# Side-chain changes in a minibinder for peptidyl-tRNA hydrolase

The starting design was a 66-residue minibinder modelled against peptidyl-tRNA hydrolase from Delphacidae.

Target sequence: MENYTAFLAGVAIGITTSLLVKGNRVKDIKCLFDIVLNKRDSCKMVFVVRNDLGMTKGKIAAQCSHAAIMCYDKAVNQAPEILRRWNHEGQAKIVLKLDGGEKELQKIVDKATSLNIINMTVRDAGLTEVPRGTVTVLGIGPAPARLIDLASGHLKLM

Starting binder sequence: MIDWRRAARRILAEHGLDPDDIEEVLQLGKNLAIVKSRSGYAMALIATDPDSDDPDGITAEIVRLN

Predicted complex (target, then binder):
């Protein structure tokens, strides 16, 4: 409930204002529809890895694999048409690194949630120096690549 | 489970539009579907309670794409 409230309020305010005053909000809404409805734009799934945690390569691979399964399971019911597109296109997966900590990761979570994109966090108690339940990887999508880039496009590849 | 196509048809009829003017329905999460018309508009259908089948619990924002 909370995760989409800001999105719904933002959309309602933007459309109302655009009907009274033309401008960037009308263009932003049309751009959003173009991104979502344009079948030429590919879909992807993205993994944001907590690079500050110093995980081994094998651990990163396992955590990203877990995130992929979690996101897939959600997409079956919450974005079946997008999932079908992503499956047909070859299931592109992109791994990004985050050099910041949990606060920076939460900003990405909040942005993806505000865009109504599936996102799932992986928590692992295997790191000896951190509390149990530390978020290790954030999975985002599957969704149109341009939509995901609004949440994570500033991050570098691992 | 929300029947997004049925909701889209109802909302089109309420606005005096052809309820069969639906090219595509694309669900984006539990609470949102994007509907493309054949006539050049799009709708965002927004559900406040995705677990309810109350048709009055779905609102729409309609935008002409051209």
């Amino acid at each position: 409930m909370e995760n989409y409230t800001a999105f719904l309020a933002g959309v309602a305010i933007g459309i109302t204002t655009s009907l009274l005053v033309k401008g960037n909000r009308v263009k932003d809404i049309k751009c959003l529809f173009d991104i979502v409805l344009n079948k030429r734009d590919s879909c992807k799934m993205v993994f944001v890895v907590r690079n500050d945690l110093g995980m081994t390569k094998g651990k990163i691979a396992a955590q990203c694999s877990h995130a992929a399964i979690m996101c897939y399971d959600k997409a079956v019911n919450q974005a079946p048409e997008i999932l079908r597109r992503w499956n047909h296109e070859g299931q592109a997966k992109i791994v990004l690194k985050l050099d910041g900590g949990e606060k920076e990761l939460q900003k990405i979570v909040d942005k993806a949630t505000s865009l109504n994109i599936i996102n799932m966090t992986v928590r692992d108690a295997g790191l000896t120096e951190v509390p149990r339940g530390t978020v290790t990887v954030l999975g985002i999508g599957p969704a149109p690549a341009r939509l995901i880039d609004l949440a994570s496009g500033h991050l570098k590849l691992m | 489970m929300i029947d997004w196509r049925r909701a889209a048809r109802r909302i089109l009829a309420e606005h005096g539009l052809d309820p069969d003017d639906i090219e595509e329905v694309l669900q984006l999460g539990k609470n949102l579907a994007i509907v493309k018309s054949r006539s050049g508009y799009a709708m965002a259908l927004i559900a406040t309670d995705p677990d309810s089948d109350d048709p009055d619990g779905i609102t729409a924002e309609i935008v002409r794409l051209n």

The structures and binding effects described here were all computed, not measured.

The binder laid its four strands against a largely helical surface. Binder Ile34, Ala42, Ala44, Val63 and Leu65 surrounded target Phe33, while binder residues 26 to 30, running from strand 1 into a loop, met target Gln78, Pro80, Glu81 and Asn116. Each design below changed binder residues in the parent, meaning the best design up to that point.

## Design 1: Leu26→Phe

Leu26→Phe left predicted affinity about level, and the parent stayed. On strand 1, leucine had rested against target Val36 and Glu81. Phenylalanine kept both and also reached target Leu37, so a larger hydrophobic group seemed to fit without adding any clear benefit.

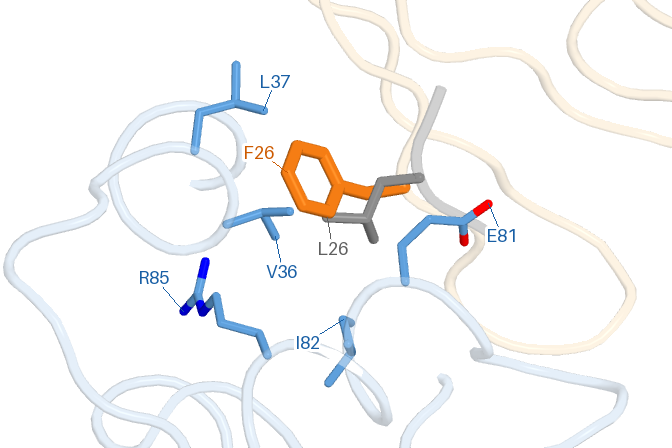
Leu26→Phe near target Val36, Leu37 and Glu81, with the old side chain gray, the new one orange and target residues blue. Dashes in these pictures mark polar contacts in a single prediction; the text counts only contacts that most of the models share.

## Design 2: Gln27→Trp

With Gln27→Trp, the design was predicted to bind worse and was dropped. This strand 1 glutamine had hydrogen-bonded to the backbone of target Asn77, touched Gln78 and Pro80, and bonded through its own backbone to Glu81. The variant could not be placed reliably. A rigid indole may have been too bulky for this polar site.

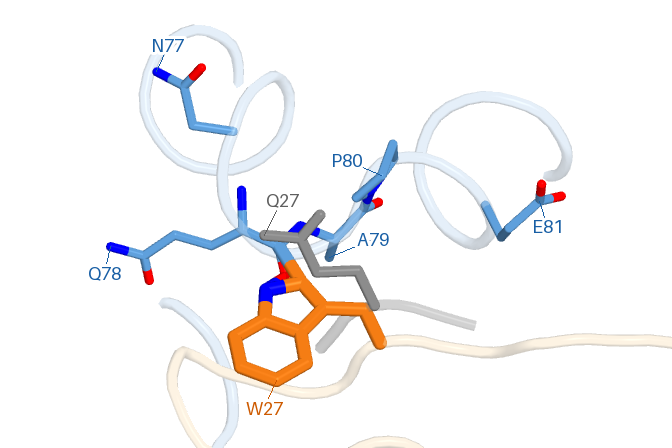
Gln27→Trp beside target Asn77, Gln78, Pro80 and Glu81.

## Design 3: Gln27→Phe, Gly29→Ser, Val63→Tyr

Gln27→Phe, Gly29→Ser and Val63→Tyr together scored below the parent, with no dependable binding pose. Phenylalanine could not supply glutamine's side-chain hydrogen bond. Gly29, in the loop, had bonded backbone to backbone with target Gln78, and Val63 on strand 4 had fitted against target Ile29, Lys30 and Phe33. Added bulk at any of the three could have interfered.

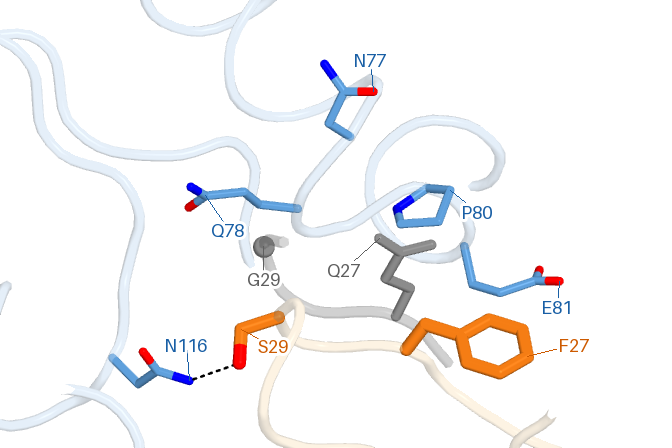
Gln27→Phe and Gly29→Ser near target Gln78, Pro80 and Glu81.

## Design 4: Leu28→Glu, Gly29→Ser

Predicted affinity fell with Leu28→Glu and Gly29→Ser, and the pose became uncertain. Loop residue Leu28 had lain against target Asn116 and Leu147, its backbone bonded to Asn116. Partly burying a carboxylate there would probably be costly, though serine might also have strained a turn suited to glycine.

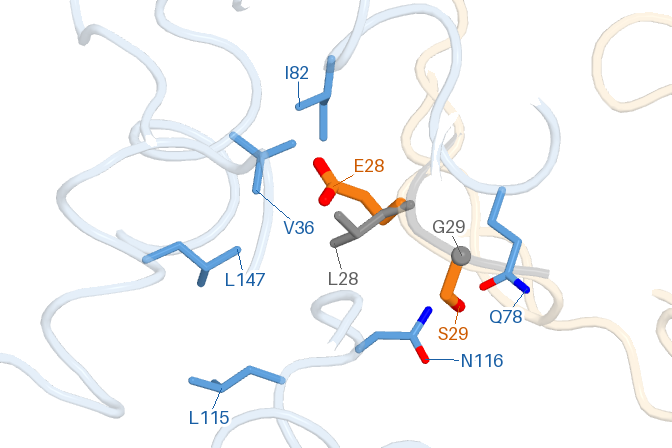
Leu28→Glu and Gly29→Ser, overlaid on the parent's pose, near target Gln78, Asn116 and Leu147.

## Design 5: Gln27→Asn, Thr48→Phe

Gln27→Asn with Thr48→Phe came out behind in the prediction and had no well-defined placement. Asparagine kept the amide but shortened its reach, perhaps too much for the backbone of target Asn77. Thr48, in a loop, had made no lasting target contact, so the contacts could not explain its part.

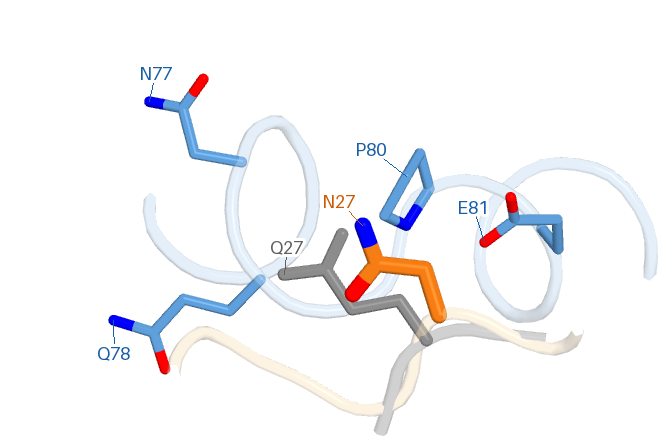
Gln27→Asn, overlaid on the parent's pose, near target Asn77 and Gln78.

## Design 6: Leu26→Gly, Asn31→Asp, Thr48→Pro

The combination of Leu26→Gly, Asn31→Asp and Thr48→Pro was predicted to bind worse. No reliable pose emerged. Glycine removed the side chain that had met target Val36 and Glu81, and may have loosened strand 1. Neither loop residue had touched the target consistently, but a new charge or a proline could have altered its loop.

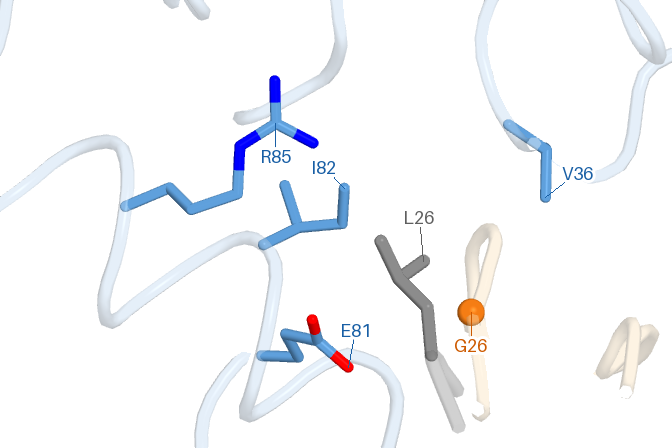
Leu26→Gly near target Val36 and Glu81.

## Design 7: Val25→Met, Leu26→Glu, Glu61→Asp

Val25→Met, Leu26→Glu and Glu61→Asp lowered predicted affinity and left the binder's position unresolved. Val25 on strand 1 had only grazed target Glu81, and Glu61 on strand 4 had no regular partner. Glu26 was the likeliest culprit, since it replaced a hydrophobic contact with target Val36 by a negative charge close to Glu81.

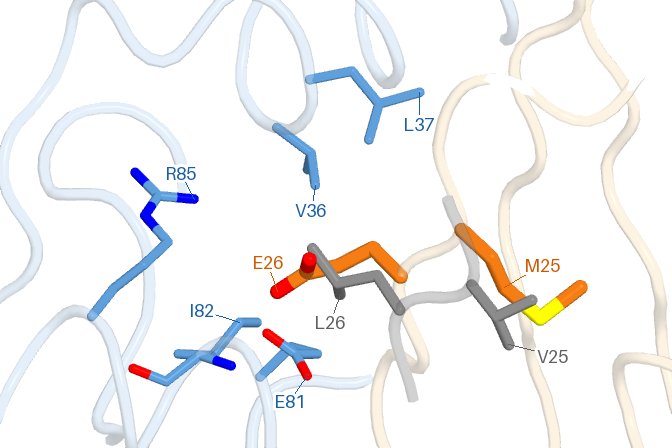
Val25→Met and Leu26→Glu near target Val36, Glu81 and Arg85.

## Design 8: Glu24→Ser, Lys30→Tyr, Glu61→Asn

A design carrying Glu24→Ser, Lys30→Tyr and Glu61→Asn scored below the parent, without a trustworthy pose. Glu24 on strand 1 had brushed target Leu37 and Lys39, so serine gave up a possible charge attraction. Tyrosine replaced a flexible loop lysine that had leaned on target Gln78, while Glu61 had no steady contact to lose. Their effects could not be separated.

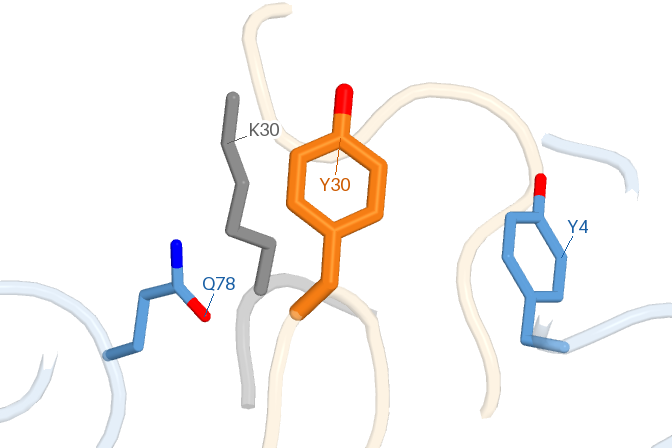
Lys30→Tyr, overlaid on the parent's pose, with target Tyr4 and Gln78.

## Design 9: Gln27→Arg, Ala44→Ser, Glu61→Arg

With Gln27→Arg, Ala44→Ser and Glu61→Arg, predicted affinity rose, and this design became the parent. Arg27 gave up target Asn77 and Gln78, kept the Pro80 contact and the backbone bond to Glu81, and added a salt bridge with Glu81. Arg61 reached target Ile29, while Ser44 on strand 3 touched target Phe33 as alanine had.

The pose shifted, and binder Leu26 lost target Val36. Pairing a long, positive side chain with Glu81 was a plausible source of the gain, but none of these changes was tested alone.

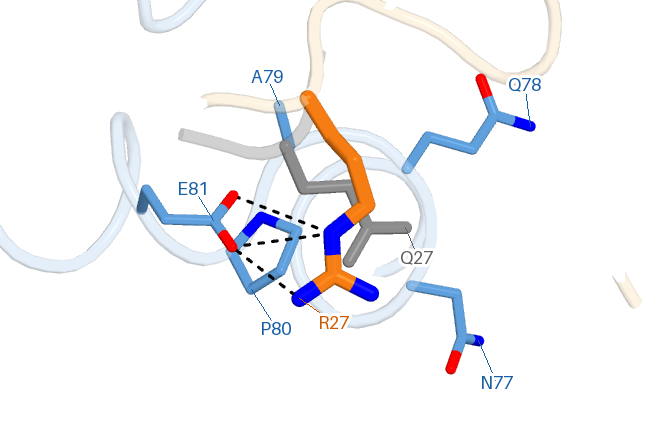
Gln27→Arg beside target Gln78, Pro80 and Glu81.

## Design 10: Leu17→Tyr, Ala42→Asp, Arg64→Lys

Leu17→Tyr, Ala42→Asp and Arg64→Lys put the design far behind its new parent in the prediction, with no convincing pose. Loop residue Leu17 had contacted target Tyr4, and Arg64 on strand 4 had skimmed target Glu2 and Lys30. Ala42 on strand 3 had sat against target Phe33, where aspartate would press a charge onto a hydrophobic ring, probably the harshest of these changes.

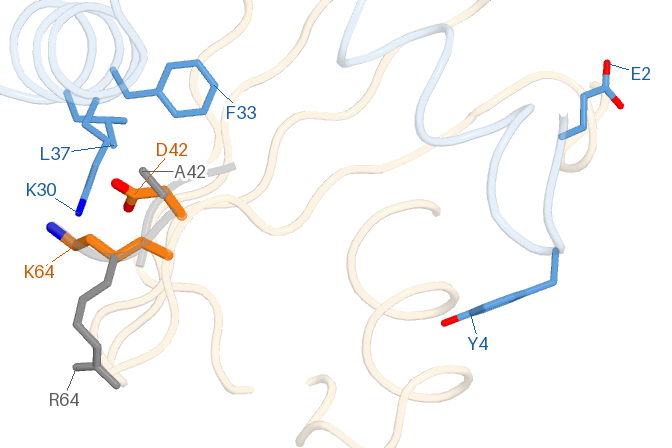
Ala42→Asp and Arg64→Lys near target Glu2, Lys30 and Phe33.

## Design 11: Leu28→Trp, Lys36→Leu

Predicted affinity fell sharply with Leu28→Trp and Lys36→Leu. The binder could no longer be positioned with confidence. Tryptophan may have overfilled leucine's space between target Asn116 and Leu147. On strand 2, Lys36 had lain along target Leu37, and the shorter, branched leucine may not have reproduced that fit.

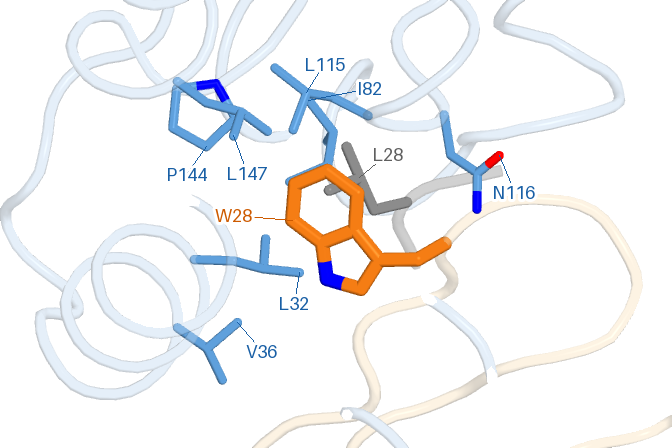
Leu28→Trp among target Val36, Asn116 and Leu147.

## Design 12: Leu28→Lys, Tyr41→Leu, Arg64→His

This set, Leu28→Lys, Tyr41→Leu and Arg64→His, was predicted to bind much worse and gave no clear pose. Lysine brought a charge to the partly hydrophobic site by target Leu147. Strand 3 also lost the aromatic ring that had met target Tyr4, whereas Arg64 had been only marginally involved. Either of the first two changes could have been responsible.

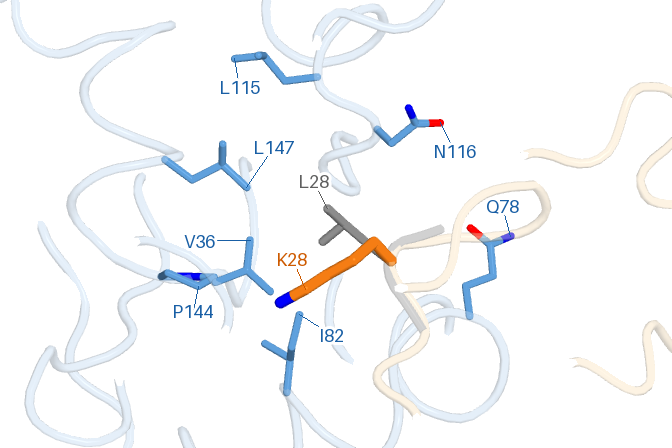
Leu28→Lys, overlaid on the parent's pose, near target Val36, Asn116 and Leu147.

## Design 13: Ile46→Val

Ile46→Val scored about even with the parent and was not adopted. Isoleucine on strand 3 had made no persistent target contact. With the smaller, still β-branched valine, the pose shifted and the side chain met target Thr16, but that contact brought no evident advantage.

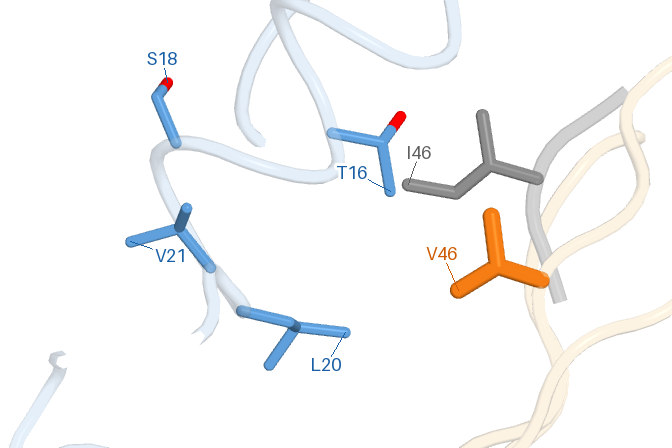
Ile46→Val near target Thr16 and Leu20.

## Design 14: Leu28→Glu, Lys30→Pro, Tyr41→Arg

The design with Leu28→Glu, Lys30→Pro and Tyr41→Arg scored far below the parent, and its placement was unreliable. Glutamate again put a charge where leucine had met target Asn116 and Leu147. Proline may have distorted the loop beside target Gln78, and arginine replaced the ring next to target Tyr4. No single cause could be assigned.

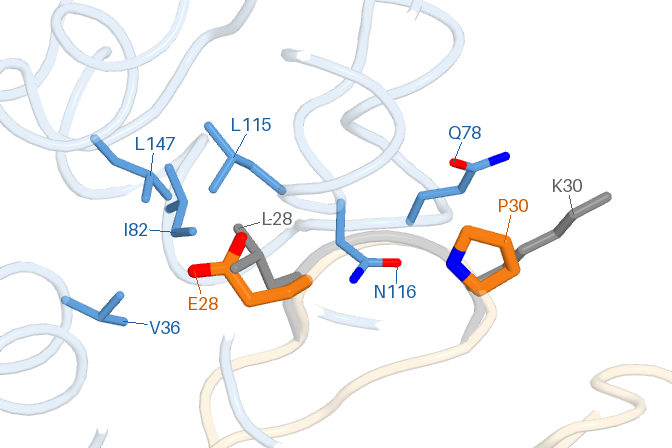
Leu28→Glu and Lys30→Pro, overlaid on the parent's pose, near target Gln78, Asn116 and Leu147.

## Design 15: Lys30→Leu, Lys36→Arg, Thr59→Asp

Lys30→Leu, Lys36→Arg and Thr59→Asp brought a large fall in predicted affinity, with no settled pose. The binder's lysines had touched target Gln78 and Leu37 respectively, and Thr59 on strand 4 had just reached target Thr16. Leucine may have suited the polar Gln78 poorly, and aspartate is a weak strand former, but these light contacts did not explain so large a loss.

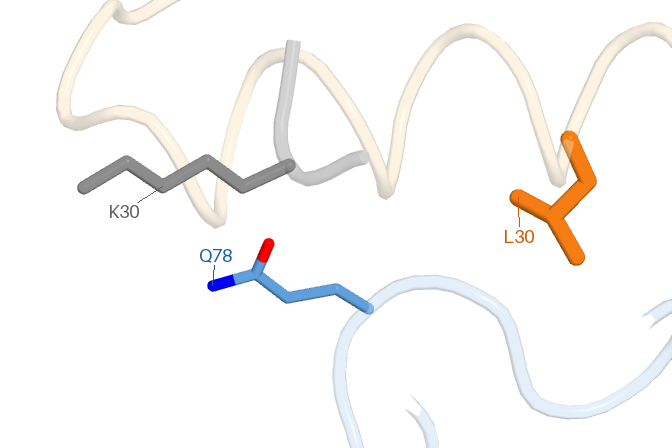
Lys30→Leu, overlaid on the parent's pose, beside target Gln78.

## Design 16: Leu26→Trp, Arg27→Gln

Pairing Leu26→Trp with Arg27→Gln was predicted to weaken binding greatly. The pose was again in doubt. Restoring glutamine removed the charge that had paired with target Glu81, while tryptophan added considerable bulk where leucine had touched that same residue. The result fitted a role for the salt bridge without proving it.

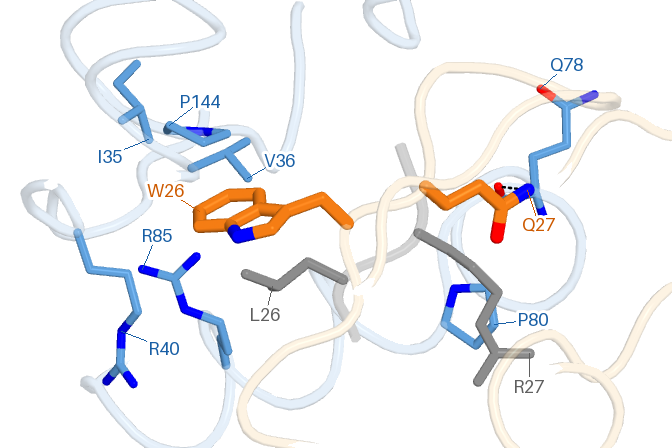
Leu26→Trp and Arg27→Gln near target Val36, Gln78, Pro80 and Arg85.

## Design 17: Leu28→Met

Leu28→Met came out ahead in the prediction and was carried forward as the parent. Leucine had contacted target Asn116 and Leu147. In a shifted pose, methionine instead reached target Val36 and bonded through its backbone to Asn116, and binder Asn31 gained a hydrogen bond to Asn116 too. A slender, flexible, uncharged chain probably let the loop settle in a way that branched, bulky or charged residues did not.

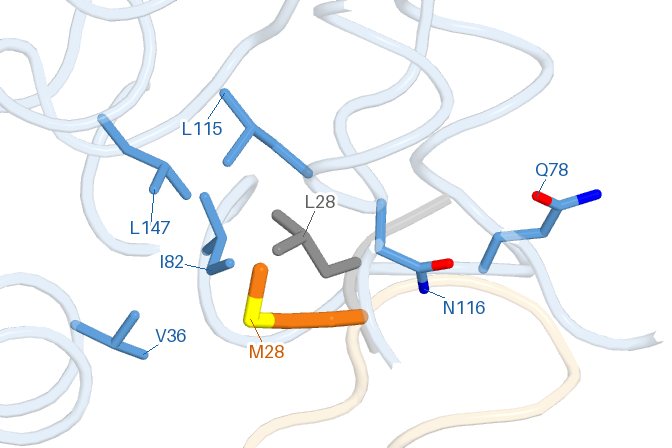
Leu28→Met among target Val36, Asn116 and Leu147.

## Design 18: Ser44→Ala, Ile46→Val

Predicted affinity rose greatly with Ser44→Ala and Ile46→Val, making this the new parent. Ala44 kept target Phe33 and added Leu19. Ile46 had by now come to touch target Leu20, and valine extended that to Thr16 and Leu19. Nearby, binder Thr59 met target Leu20, and Arg61 hydrogen-bonded to the backbone of target Leu19.

Removing a hydroxyl and trimming a side chain apparently let strand 3 nestle against the hydrophobic helix. Valine alone had been neutral, but on an earlier parent, so the credit stayed with the pair.

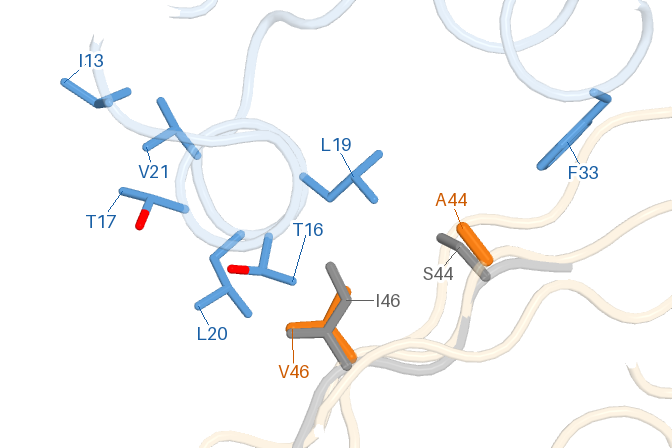
Ser44→Ala and Ile46→Val against target Thr16, Leu19, Leu20 and Phe33.

## Design 19: Ala44→Phe

Ala44→Phe was predicted to bind worse and was not kept. The ring retained target Phe33 and reached Ala12 but lost Leu19, and binder Arg61 lost its bond to the Leu19 backbone. Although hydrophobic, phenylalanine probably held the sheet away from a helix that alanine had let it approach.

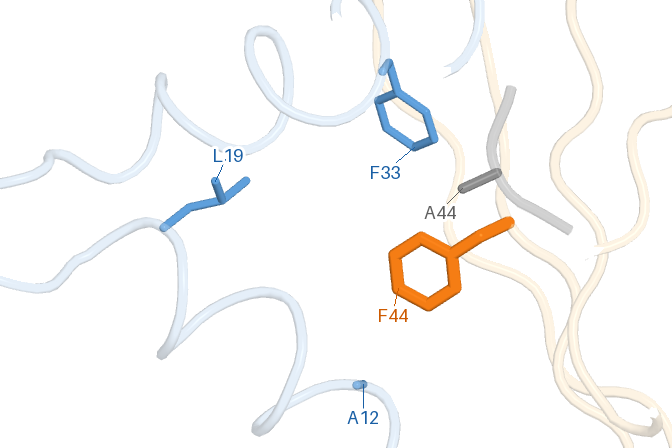
Ala44→Phe between target Ala12, Leu19 and Phe33.

## The resulting design

Design 18 was the best overall, predicted to bind far better than the start and with a confidently modelled interface. It carried Gln27→Arg, Leu28→Met, Ile46→Val and Glu61→Arg, with position 44 back at alanine.

Final binder sequence: MIDWRRAARRILAEHGLDPDDIEEVLRMGKNLAIVKSRSGYAMALVATDPDSDDPDGITARIVRLN

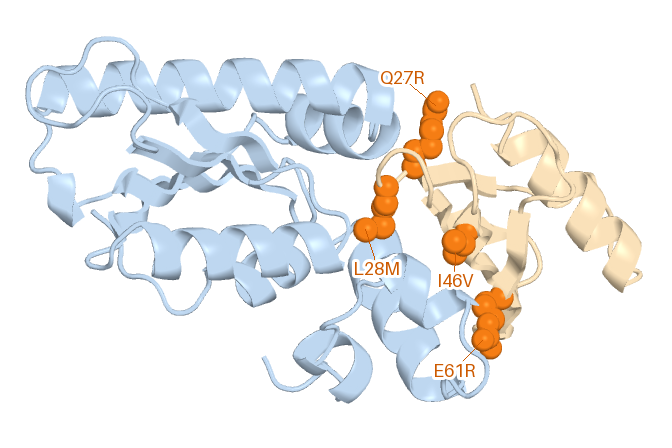
The final complex, with the target pale blue, the binder pale orange and side chains that differ from the start as orange spheres.

## What the target wants from a binder

The predictions favored a close-fitting, nonpolar sheet face. Binder Ile34, Ala42, Ala44, Val63 and Leu65 enclosed target Phe33, while Ala44 and Val46 met target Leu19, with Val46 also covering Thr16 and Leu20. Small side chains suited 44 and 46. Beside them, binder Arg61 lay against target Leu19 and Ile29 and bonded to the backbone of Leu19 and Val21.

Along strand 1 and its loop, the favored pattern was leucine or phenylalanine at 26, arginine at 27 facing target Glu81, and methionine at 28 between target Val36 and Asn116. Binder Gly29 and Lys30 held target Gln78, Asn31 bonded to target Asn116, and Glu24 paired with target Lys39.

The predictions argued most directly against large aromatics at 27 and 44, each tested alone. They also disfavored charge or tryptophan at 28, acids at 26 and 42, and replacing Gly29, Lys30, Lys36 or Tyr41, though those warnings came from combined changes and remained less certain.